# Designing a minibinder against a CBS domain-containing protein

The target is a CBS domain-containing protein from Allobacillus, possibly just one domain of it. Its site spans a loop, a helix bearing acidic residues and parts of nearby strands.

Target sequence: MFISGNSISAGGQARKNRGTKISSKEVFNMPMLKEVMTDTVIAADATDSLTETAKEMKNNDIGDLPVLEGNKLKGVVTDRDIVIRGLAEGKNPENTEVREIMTSKVISASPDTDVHEGVQQMESHQVKRLFIVENDNLQGVVTTGDLARNPQTKDIVDEVQSAIKEEK

Starting minibinder, 81 residues: MLRYRLYLPNLESDESAGRKIAAFLASIGINIAAERIARAIKRGDEGEFYSEGGDFVIIKWRRVAPDTLRVTIYVIPPSEQ

Predicted complex (target, then binder):
Amino acid sequence: MFISGNSISAGGQARKNRGTKISSKEVFNMPMLKEVMTDTVIAADATDSLTETAKEMKNNDIGDLPVLEGNKLKGVVTDRDIVIRGLAEGKNPENTEVREIMTSKVISASPDTDVHEGVQQMESHQVKRLFIVENDNLQGVVTTGDLARNPQTKDIVDEVQSAIKEEK
Amino acid sequence: MLRYRLYLPNLESDESAGRKIAAFLASIGINIAAERIARAIKRGDEGEFYSEGGDFVIIKWRRVAPDTLRVTIYVIPPSEQ
């Protein structure tokens, strides 16, 4: 069984004849994250200074960046991290590397994860960007905005958001 | 001067890299033909370009894994040249 929404029902297992969901859970045209991800990734290098990292955030109008060493995803850093863990701790932003203040545990998903599950992860962790990783190698990124604009996935975003509101 | 850092994983070819870099530049209003970028990648580790709008663009690339390029882009608009 599979997919909620309309919707394969009971968790990942069984869904029944409720509403317009596909009967069992079989065959879906649910895309995988690798099929909808952006594979041009804006990221910081682990050895970038806090100043360089902040400039990347400003230039791209984003509040967080994945942090890479080579092609390996090592963490994530936010503009808040730079203020709170950098400046407020008295660190020199030109001489402090982003890896010194980043968060090493990153919310990520496999490229083979379907979009519905990916959106569930994004909503439950309240992140707007989900990093797509295989064997620690960064493969791409999925954003809520891109999924909401994509005709193949916008209904999935709406369904997950509605389901979360019903639980509250 | 504006500076951007991109990572391009799972590249199949220099032509693919050129298209992805061109698409990123287009998303910020800078138009440079993908083929020009791809040819520069084949010749070295950086290239200099003028966009259709007159921006001077320096693109540097470094292969950080067999199929992954790290790309640094500097954009200098006409007013700063």
């Amino acid at each position: 069984m599979f997919i909620s929404g309309n919707s394969i029902s009971a968790g990942g297992q069984a869904r029944k004849n409720r509403g317009t969901k596909i009967s069992s859970k079989e065959v879906f045209n649910m895309p995988m994250l690798k099929e909808v991800m952006t594979d041009t990734v804006i990221a910081a290098d682990a050895t970038d200074s806090l100043t360089e990292t902040a400039k990347e955030m400003k230039n791209n109008d984003i509040g967080d960046l994945p942090v890479l060493e080579g092609n390996k995803l090592k963490g994530v850093v936010t503009d808040r991290d730079i203020v709170i863990r950098g400046l407020a701790e008295g660190k020199n932003p030109e001489n402090t590397e982003v890896r010194e203040i980043m968060t090493s545990k990153v919310i990520s998903a496999s490229p083979d994860t379907d979009v519905h599950e990916g959106v569930q992860q994004m909503e439950s962790h309240q992140v707007k960007r989900l990093f797509i990783v295989e064997n620690d190698n960064l493969q791409g990124v999925v954003t809520t905005g891109d999924l909401a604009r994509n005709p193949q996935t916008k209904d999935i975003v709406d369904e997950v958001q509605s389901a979360i509101k019903e639980e509250k | 001067m504006l500076r951007y850092r991109l990572y391009l994983p799972n590249l199949e070819s220099d032509e693919s890299a050129g298209r992805k870099i061109a698409a990123f530049l287009a998303s910020i209003g800078i138009n440079i033909a993908a083929e020009r970028i791809a040819r520069a990648i084949k010749r070295g580790d950086e290239g200099e370009f003028y966009s259709e709008g007159g921006d001077f663009v320096i693109i540097k690339w470094r292969r950080v894994a067999p199929d992954t390029l790290r790309v640094t882009i500097y954009v200098i608009p006409p007013s700063e040249q």

All structures and outcomes here are computed, and none has been confirmed by experiment. Each trial mutates the best binder so far, called the current lead, and is compared with it.

## The first strand and the target's loop

Problem: In trial 1, binder Leu8 rests on target Thr40, and binder Val64 on target Gly70. What follows from Leu8 to Ala with Val64 to Glu?

Solution: Predicted affinity falls sharply. Both new residues only graze the target, and binder Ala65 and Thr68 leave target Asn71. Lost nonpolar packing may be responsible, at either position or both.

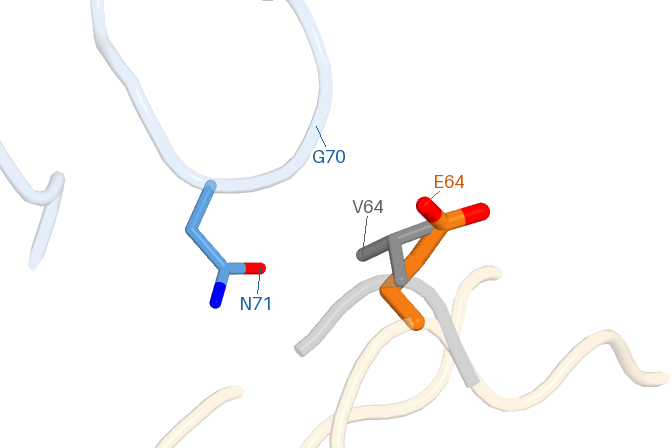
Val64 to Glu near target Gly70 and Asn71, with the old side chain gray, the new one orange and target residues blue. In every panel, a dashed line is a polar contact in that particular model; the text goes by what most predictions agree on, which may be fewer bonds.

Problem: Binder Tyr7 pairs its backbone with target Val41, packs against Ala43 and Leu68, and hydrogen-bonds to Asp45. What does Tyr7 to Phe do in trial 2?

Solution: Predicted affinity rises, and this becomes the current lead. Phe7 keeps the backbone pairing and lies against target Val41, Leu68, Asn71 and Leu138, while Asp45 gains a salt bridge with binder Arg5. Without the hydroxyl, the ring probably settles better among the nonpolar residues.

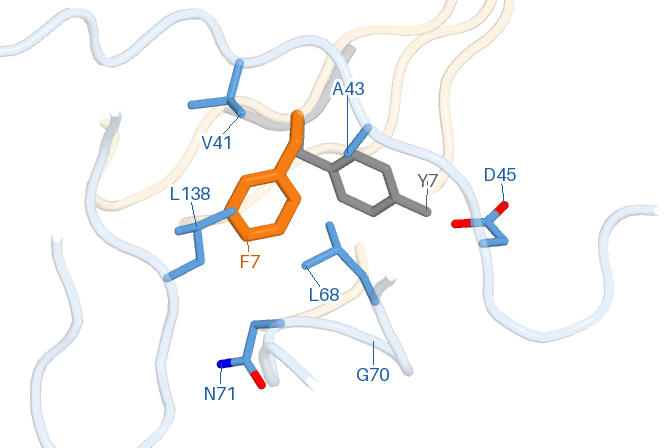
Tyr7 to Phe among target Val41, Asp45, Leu68, Asn71 and Leu138.

## The first strand and the fold behind it

Problem: Binder loop residues Ile30 and Glu46 make no lasting target contact. How does trial 3, Ile30 to Val with Glu46 to Pro, fare?

Solution: The design is much less likely to bind, by the model. Neither new residue reaches the target, and binder Arg70 loses hold of target Ala43. The contacts offer little explanation.

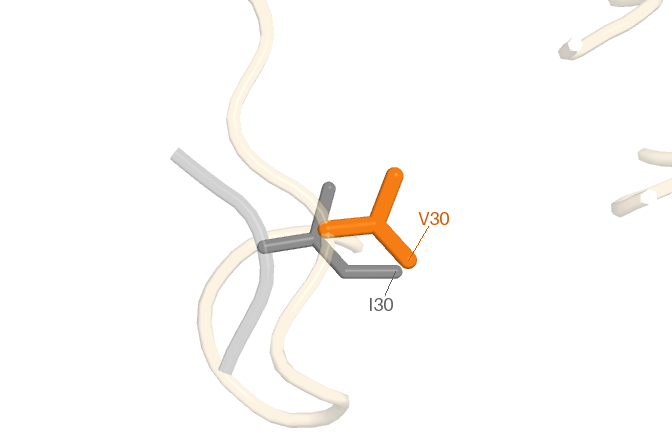
Ile30 to Val, with no target residue close enough to draw.

Problem: Trial 4 changes binder Leu8, which lies on target Thr40. What is the effect of Leu8 to Glu?

Solution: It is expected to hurt badly, and the model cannot place the binder reliably. Glutamate would replace nonpolar packing with a negative charge near target Asp39. Together with trial 1, this suggests the position needs nonpolar bulk.

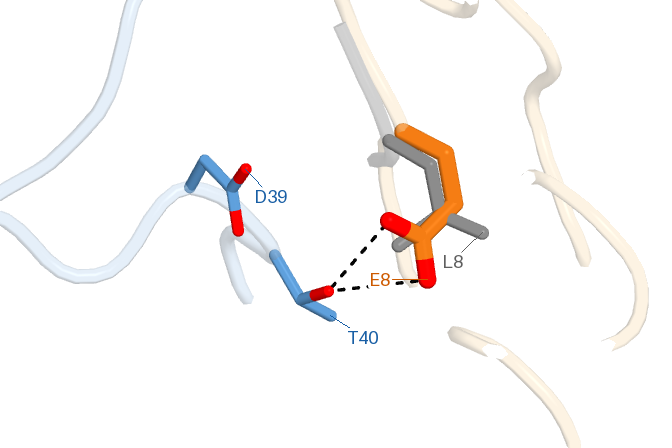
Leu8 to Glu beside target Asp39 and Thr40.

Problem: Ala38, in the binder's second helix, has no steady target contact. What comes of Ala38 to Gly in trial 5?

Solution: Predicted affinity is far lower. Gly38 makes no contact either, but binder Phe7 shifts from target Val41 and Asn71 toward Ala43, and the Arg5 bridge to target Asp45 disappears. Glycine may loosen the helix and disturb the binding face indirectly.

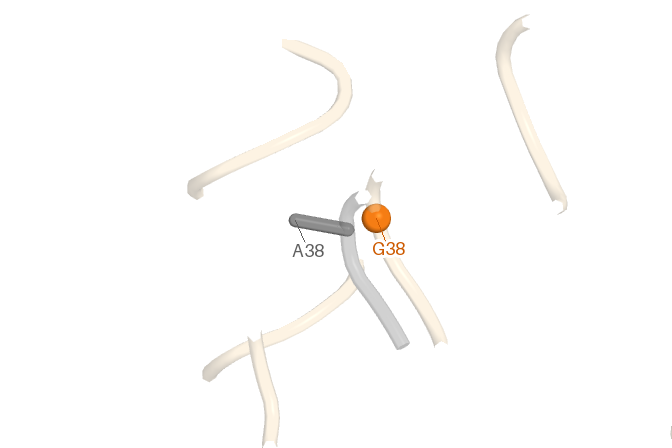
Ala38 to Gly, with no target residue close enough to draw.

Problem: Binder Leu2 brushes target Asn59, while binder Glu12 has no stable contact. Where does trial 6, Leu2 to Lys with Glu12 to Asp, lead?

Solution: Predicted affinity falls. Lys2 packs against Asn59 and Asp12 stays clear, but binder Phe7 again slips off target Val41 and Asn71. Neither mutation can be singled out.

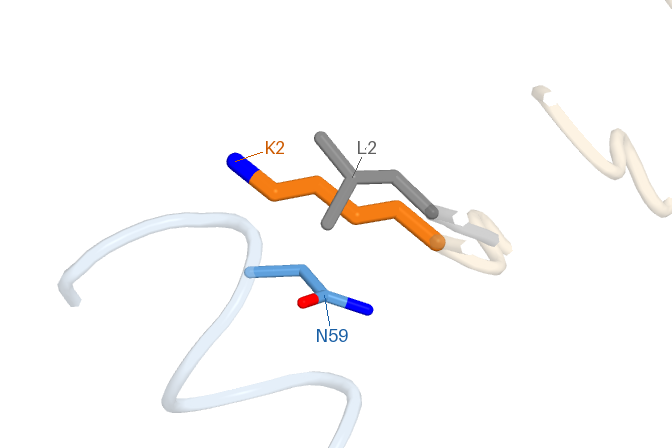
Leu2 to Lys beside target Asn59.

Problem: Ser27, in the binder's first helix, does not steadily touch the target. How does Ser27 to Arg play out in trial 7?

Solution: The model finds binding much less likely. Arg27 gains no contact, and binder Tyr4 trades target Asn59 for Asn60, among other shifts along the first strand. These leave the size of the effect unexplained.

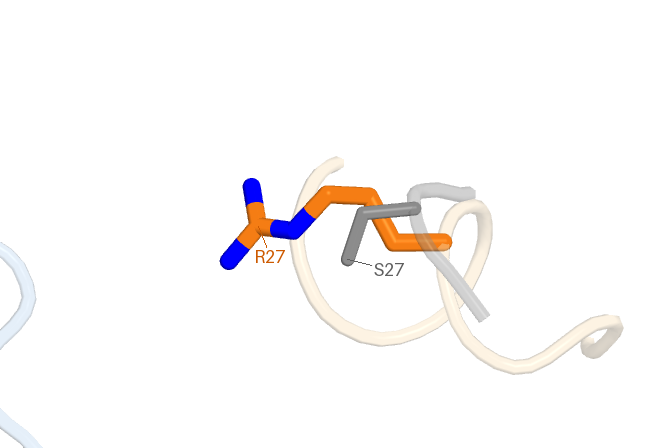
Ser27 to Arg, with no target residue close enough to draw.

Problem: Binder Leu2 grazes target Asn59, and binder Phe7 pairs with target Val41 and packs against Leu68, Asn71 and Leu138. What happens in trial 8, Leu2 to Lys with Phe7 to Pro?

Solution: Predicted affinity falls steeply, and no dependable binding arrangement emerges. Proline is the likelier cause, since it lacks both the aromatic ring and the backbone NH used in strand pairing, though it is not tested alone.

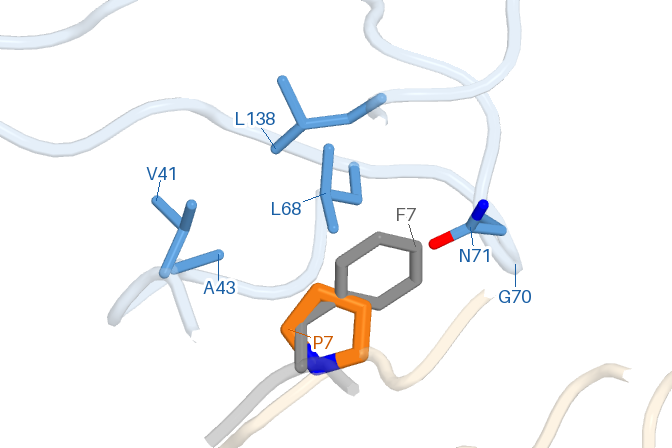
Phe7 to Pro among target Val41, Leu68, Asn71 and Leu138.

## The binder's sheet and the acidic patch

Problem: Binder Arg70 hydrogen-bonds to the backbone of target Ala43 and forms a salt bridge with Asp45, whereas binder Phe49 has no steady contact. What does trial 9, Phe49 to Ser with Arg70 to Met, bring?

Solution: Predicted affinity is higher, giving a new current lead. Met70 packs against target Leu68, and Ser49 stays off the interface. Binder Arg5 gives up target Asp45 but pairs backbones with Ala43, and binder Arg3 gains bridges to Asp48 and Glu56. Methionine plausibly suits the nonpolar patch, but the credit belongs to the pair.

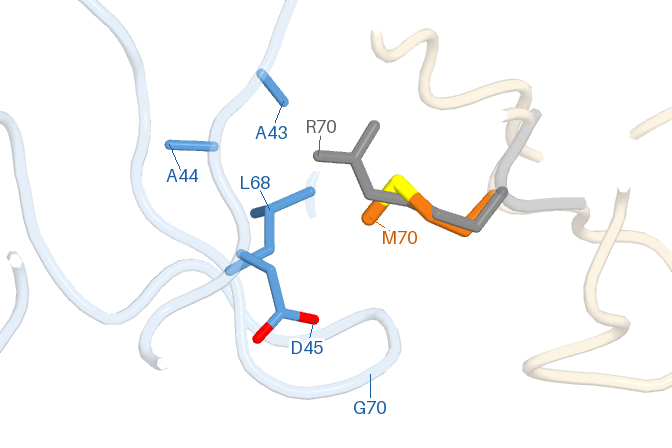
Arg70 to Met near target Ala43, Asp45 and Leu68.

Problem: Binder Leu2 barely meets target Asn59, and binder Leu6 sits on target Thr40. How do Leu2 to Phe and Leu6 to Phe perform in trial 10?

Solution: Together they are expected to hurt greatly. Phe2 packs against Asn59 and Phe6 reaches Ile42 as well as Thr40, but binder Phe7 loses its packing with target Val41 and Asn71. The added bulk may unseat the strand.

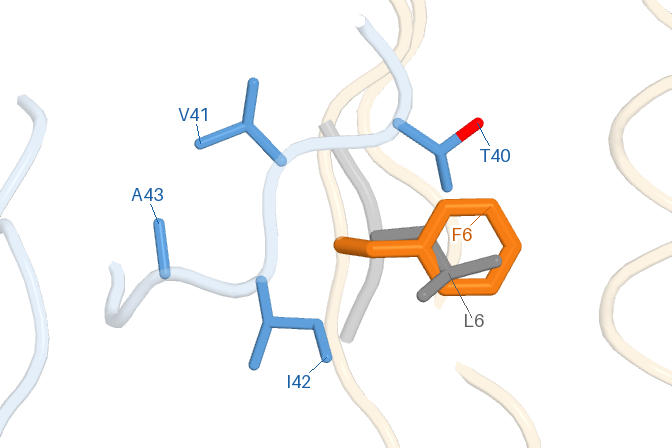
Leu6 to Phe beside target Thr40 and Ile42.

Problem: Binder Arg3 forms salt bridges with target Asp48 and Glu56, and its backbone bonds to Asn59. What does Arg3 to Val do in trial 11?

Solution: Predicted affinity is lower. Val3 keeps only the backbone bond, suggesting that this acidic patch favors a long, positively charged side chain.

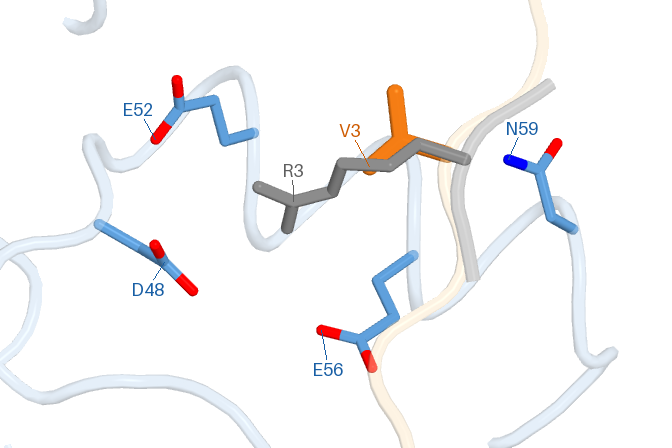
Arg3 to Val facing target Asp48, Glu52, Glu56 and Asn59.

Problem: Binder Arg3 bridges to target Asp48 and Glu56, while binder Arg5 bridges to Asp48 and bonds through its backbone to Ala43 and Glu56. What results from trial 12, Arg3 to Asp with Arg5 to Tyr?

Solution: Binding becomes far less likely, by the model, which finds no trustworthy placement. Both positive charges are gone, and the target's acids probably repel Asp3.

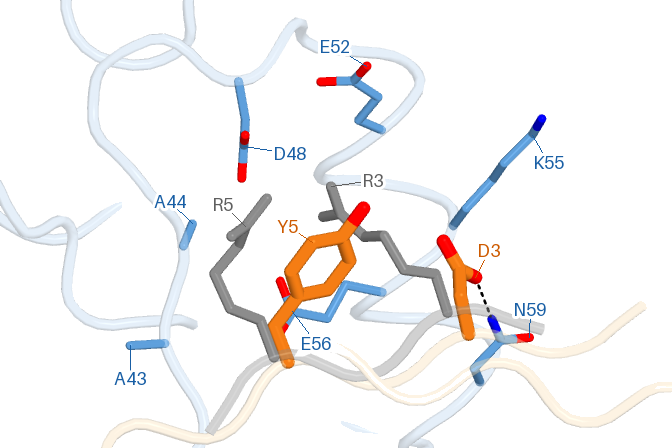
Arg5 to Tyr and Arg3 to Asp near target Ala43, Asp48, Glu52 and Glu56.

Problem: Binder Leu2 and Thr68 lightly touch target Asn59 and Asn71, respectively. How does trial 13, Leu2 to Lys with Thr68 to Ser, turn out?

Solution: Predicted affinity rises, and both mutations enter the current lead. Lys2 packs against Asn59, while Ser68 has no lasting contact. Lys2 makes the same contact in trial 6, where predicted affinity falls, so that contact alone cannot explain the gain.

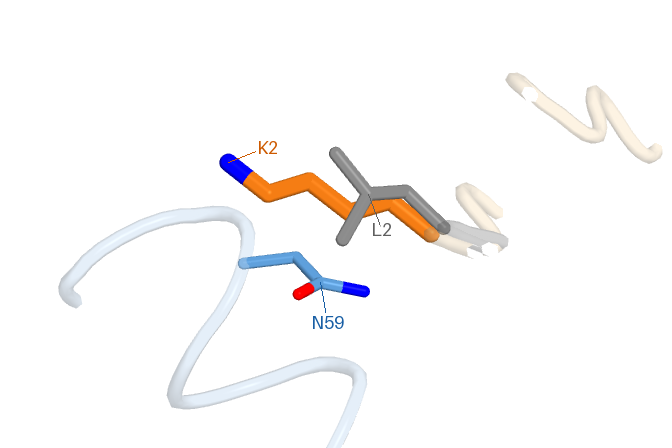
Leu2 to Lys next to target Asn59.

## The outer loops and the edge of the sheet

Problem: Binder Glu46 has no regular target contact. What does Glu46 to Pro do alone, in trial 14?

Solution: Predicted affinity is essentially unchanged, and the current lead stays. Pro46 also remains off the interface. This points to Ile30 to Val as the trouble in trial 3, although the lead has since changed.

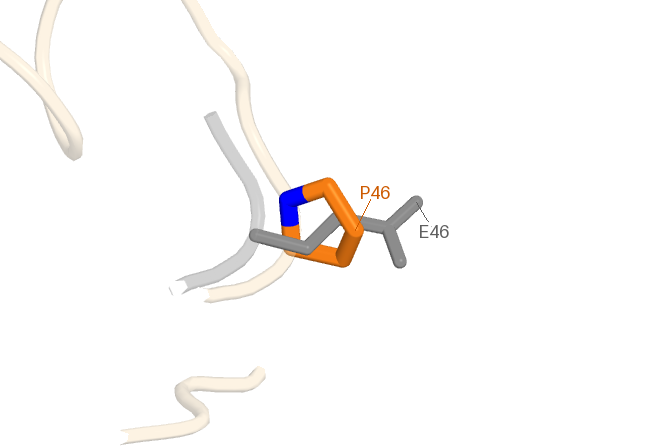
Glu46 to Pro, with no target residue close enough to draw.

Problem: Binder Glu12 likewise makes no steady contact. What comes of Glu12 to Asp in trial 15?

Solution: The design is about as likely to bind, by the model, and is not kept. Asp12 preserves the charge and stays clear of the target, which probably explains the tolerance.

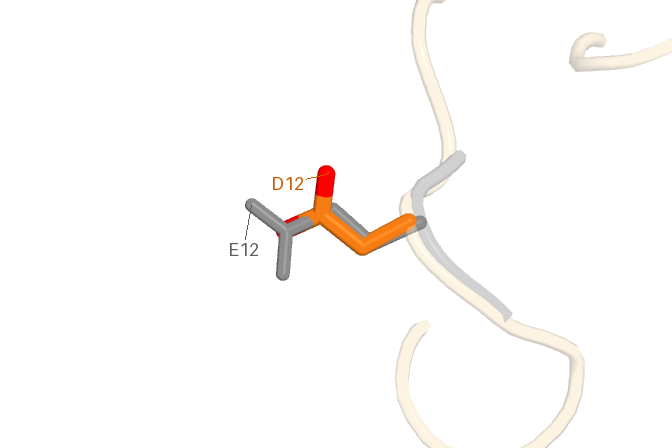
Glu12 to Asp, with no target residue close enough to draw.

Problem: Binder Ala33 and Glu46 lie in loops off the interface. How does trial 16, Ala33 to Asp with Glu46 to Pro, compare?

Solution: Predicted affinity holds level, so the current lead stands. Neither new residue engages the target, and these loops appear to accept both changes.

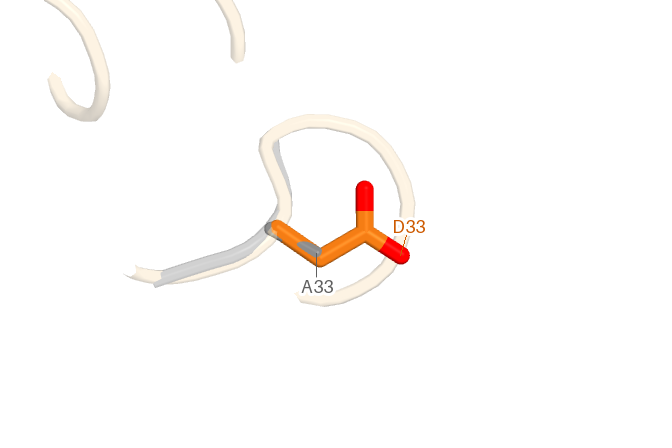
Ala33 to Asp, with no target residue close enough to draw.

Problem: Binder Arg5 bridges to target Asp48 and makes backbone bonds to Ala43 and Glu56, while binder Val64 rests on target Gly70 and Asn71. What follows in trial 17 from Arg5 to Pro with Val64 to Ser?

Solution: Predicted affinity falls a long way. Pro5 keeps the Ala43 pairing and packs against Ile42, Ala43 and Glu56, and Ser64 hydrogen-bonds to Asn71. However, the Asp48 bridge and the Glu56 hydrogen bond vanish. Proline's lack of charge and backbone NH may be decisive, though Ser64 could contribute.

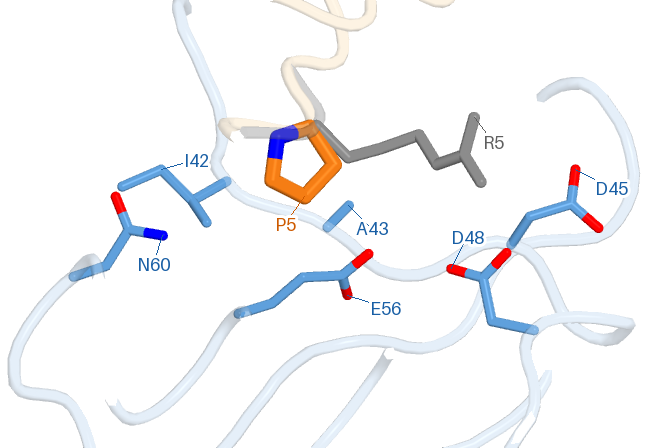
Arg5 to Pro near target Ile42, Ala43, Asp48 and Glu56.

Problem: Neither Ile28, in the binder's first helix, nor its loop residue Ser79 steadily touches the target. What do Ile28 to Val and Ser79 to Asp do in trial 18?

Solution: They are expected to make little difference and are not carried forward. Both remain off the interface, and the fold seems to accommodate them.

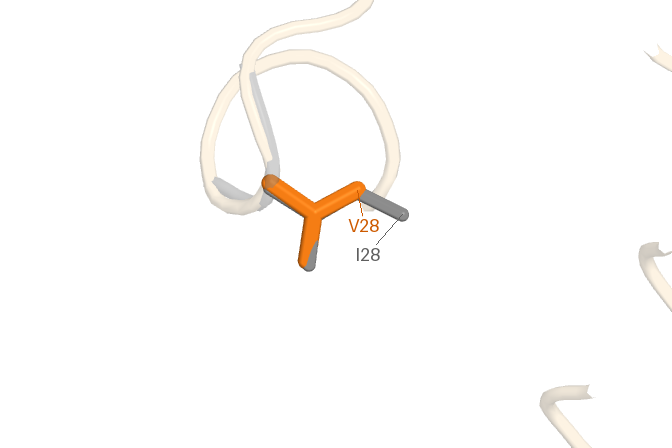
Ile28 to Val, with no target residue close enough to draw.

## The whole interface

The best design comes from trial 13 and carries Leu2 to Lys, Tyr7 to Phe, Phe49 to Ser, Thr68 to Ser and Arg70 to Met. Its predicted affinity is far higher than the starting design's, and its interface is modelled with confidence.

Final sequence: MKRYRLFLPNLESDESAGRKIAAFLASIGINIAAERIARAIKRGDEGESYSEGGDFVIIKWRRVAPDSLMVTIYVIPPSEQ

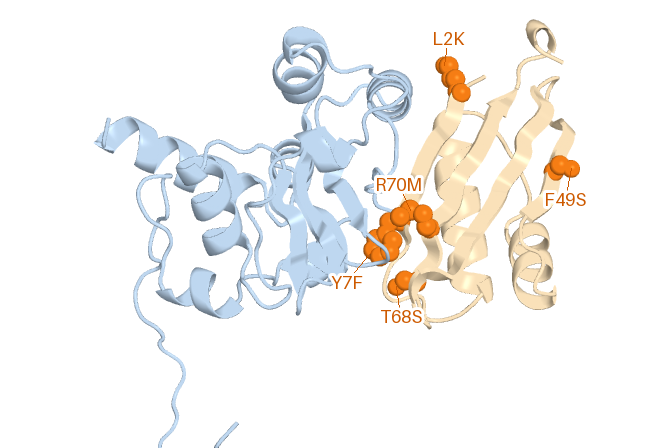
The final complex, with the target pale blue, the binder pale orange and side chains that differ from the start as orange spheres.

The predictions favor a binder strand whose positions 5 and 7 pair backbones with target Ala43 and Val41. Arginines at binder positions 3 and 5 suit the acidic patch of target Asp48, Glu52 and Glu56. Phenylalanine at 7 fits against target Leu68 and Leu138, with binder Met70 alongside, and leucines at 6 and 8 cover target Thr40. At the margins, binder Lys20 and Arg62 meet target Asp39 and Asp45, though neither is tested by mutation.

The predictions disfavor losing those arginines or placing an acid at binder position 8. Prolines at 5 or 7, phenylalanines at 2 and 6, and polar replacements for Val64 also look risky, although they appear only in paired mutations. Even away from the target, the model disfavors glycine at binder position 38 and arginine at 27, so the supporting helices need care too.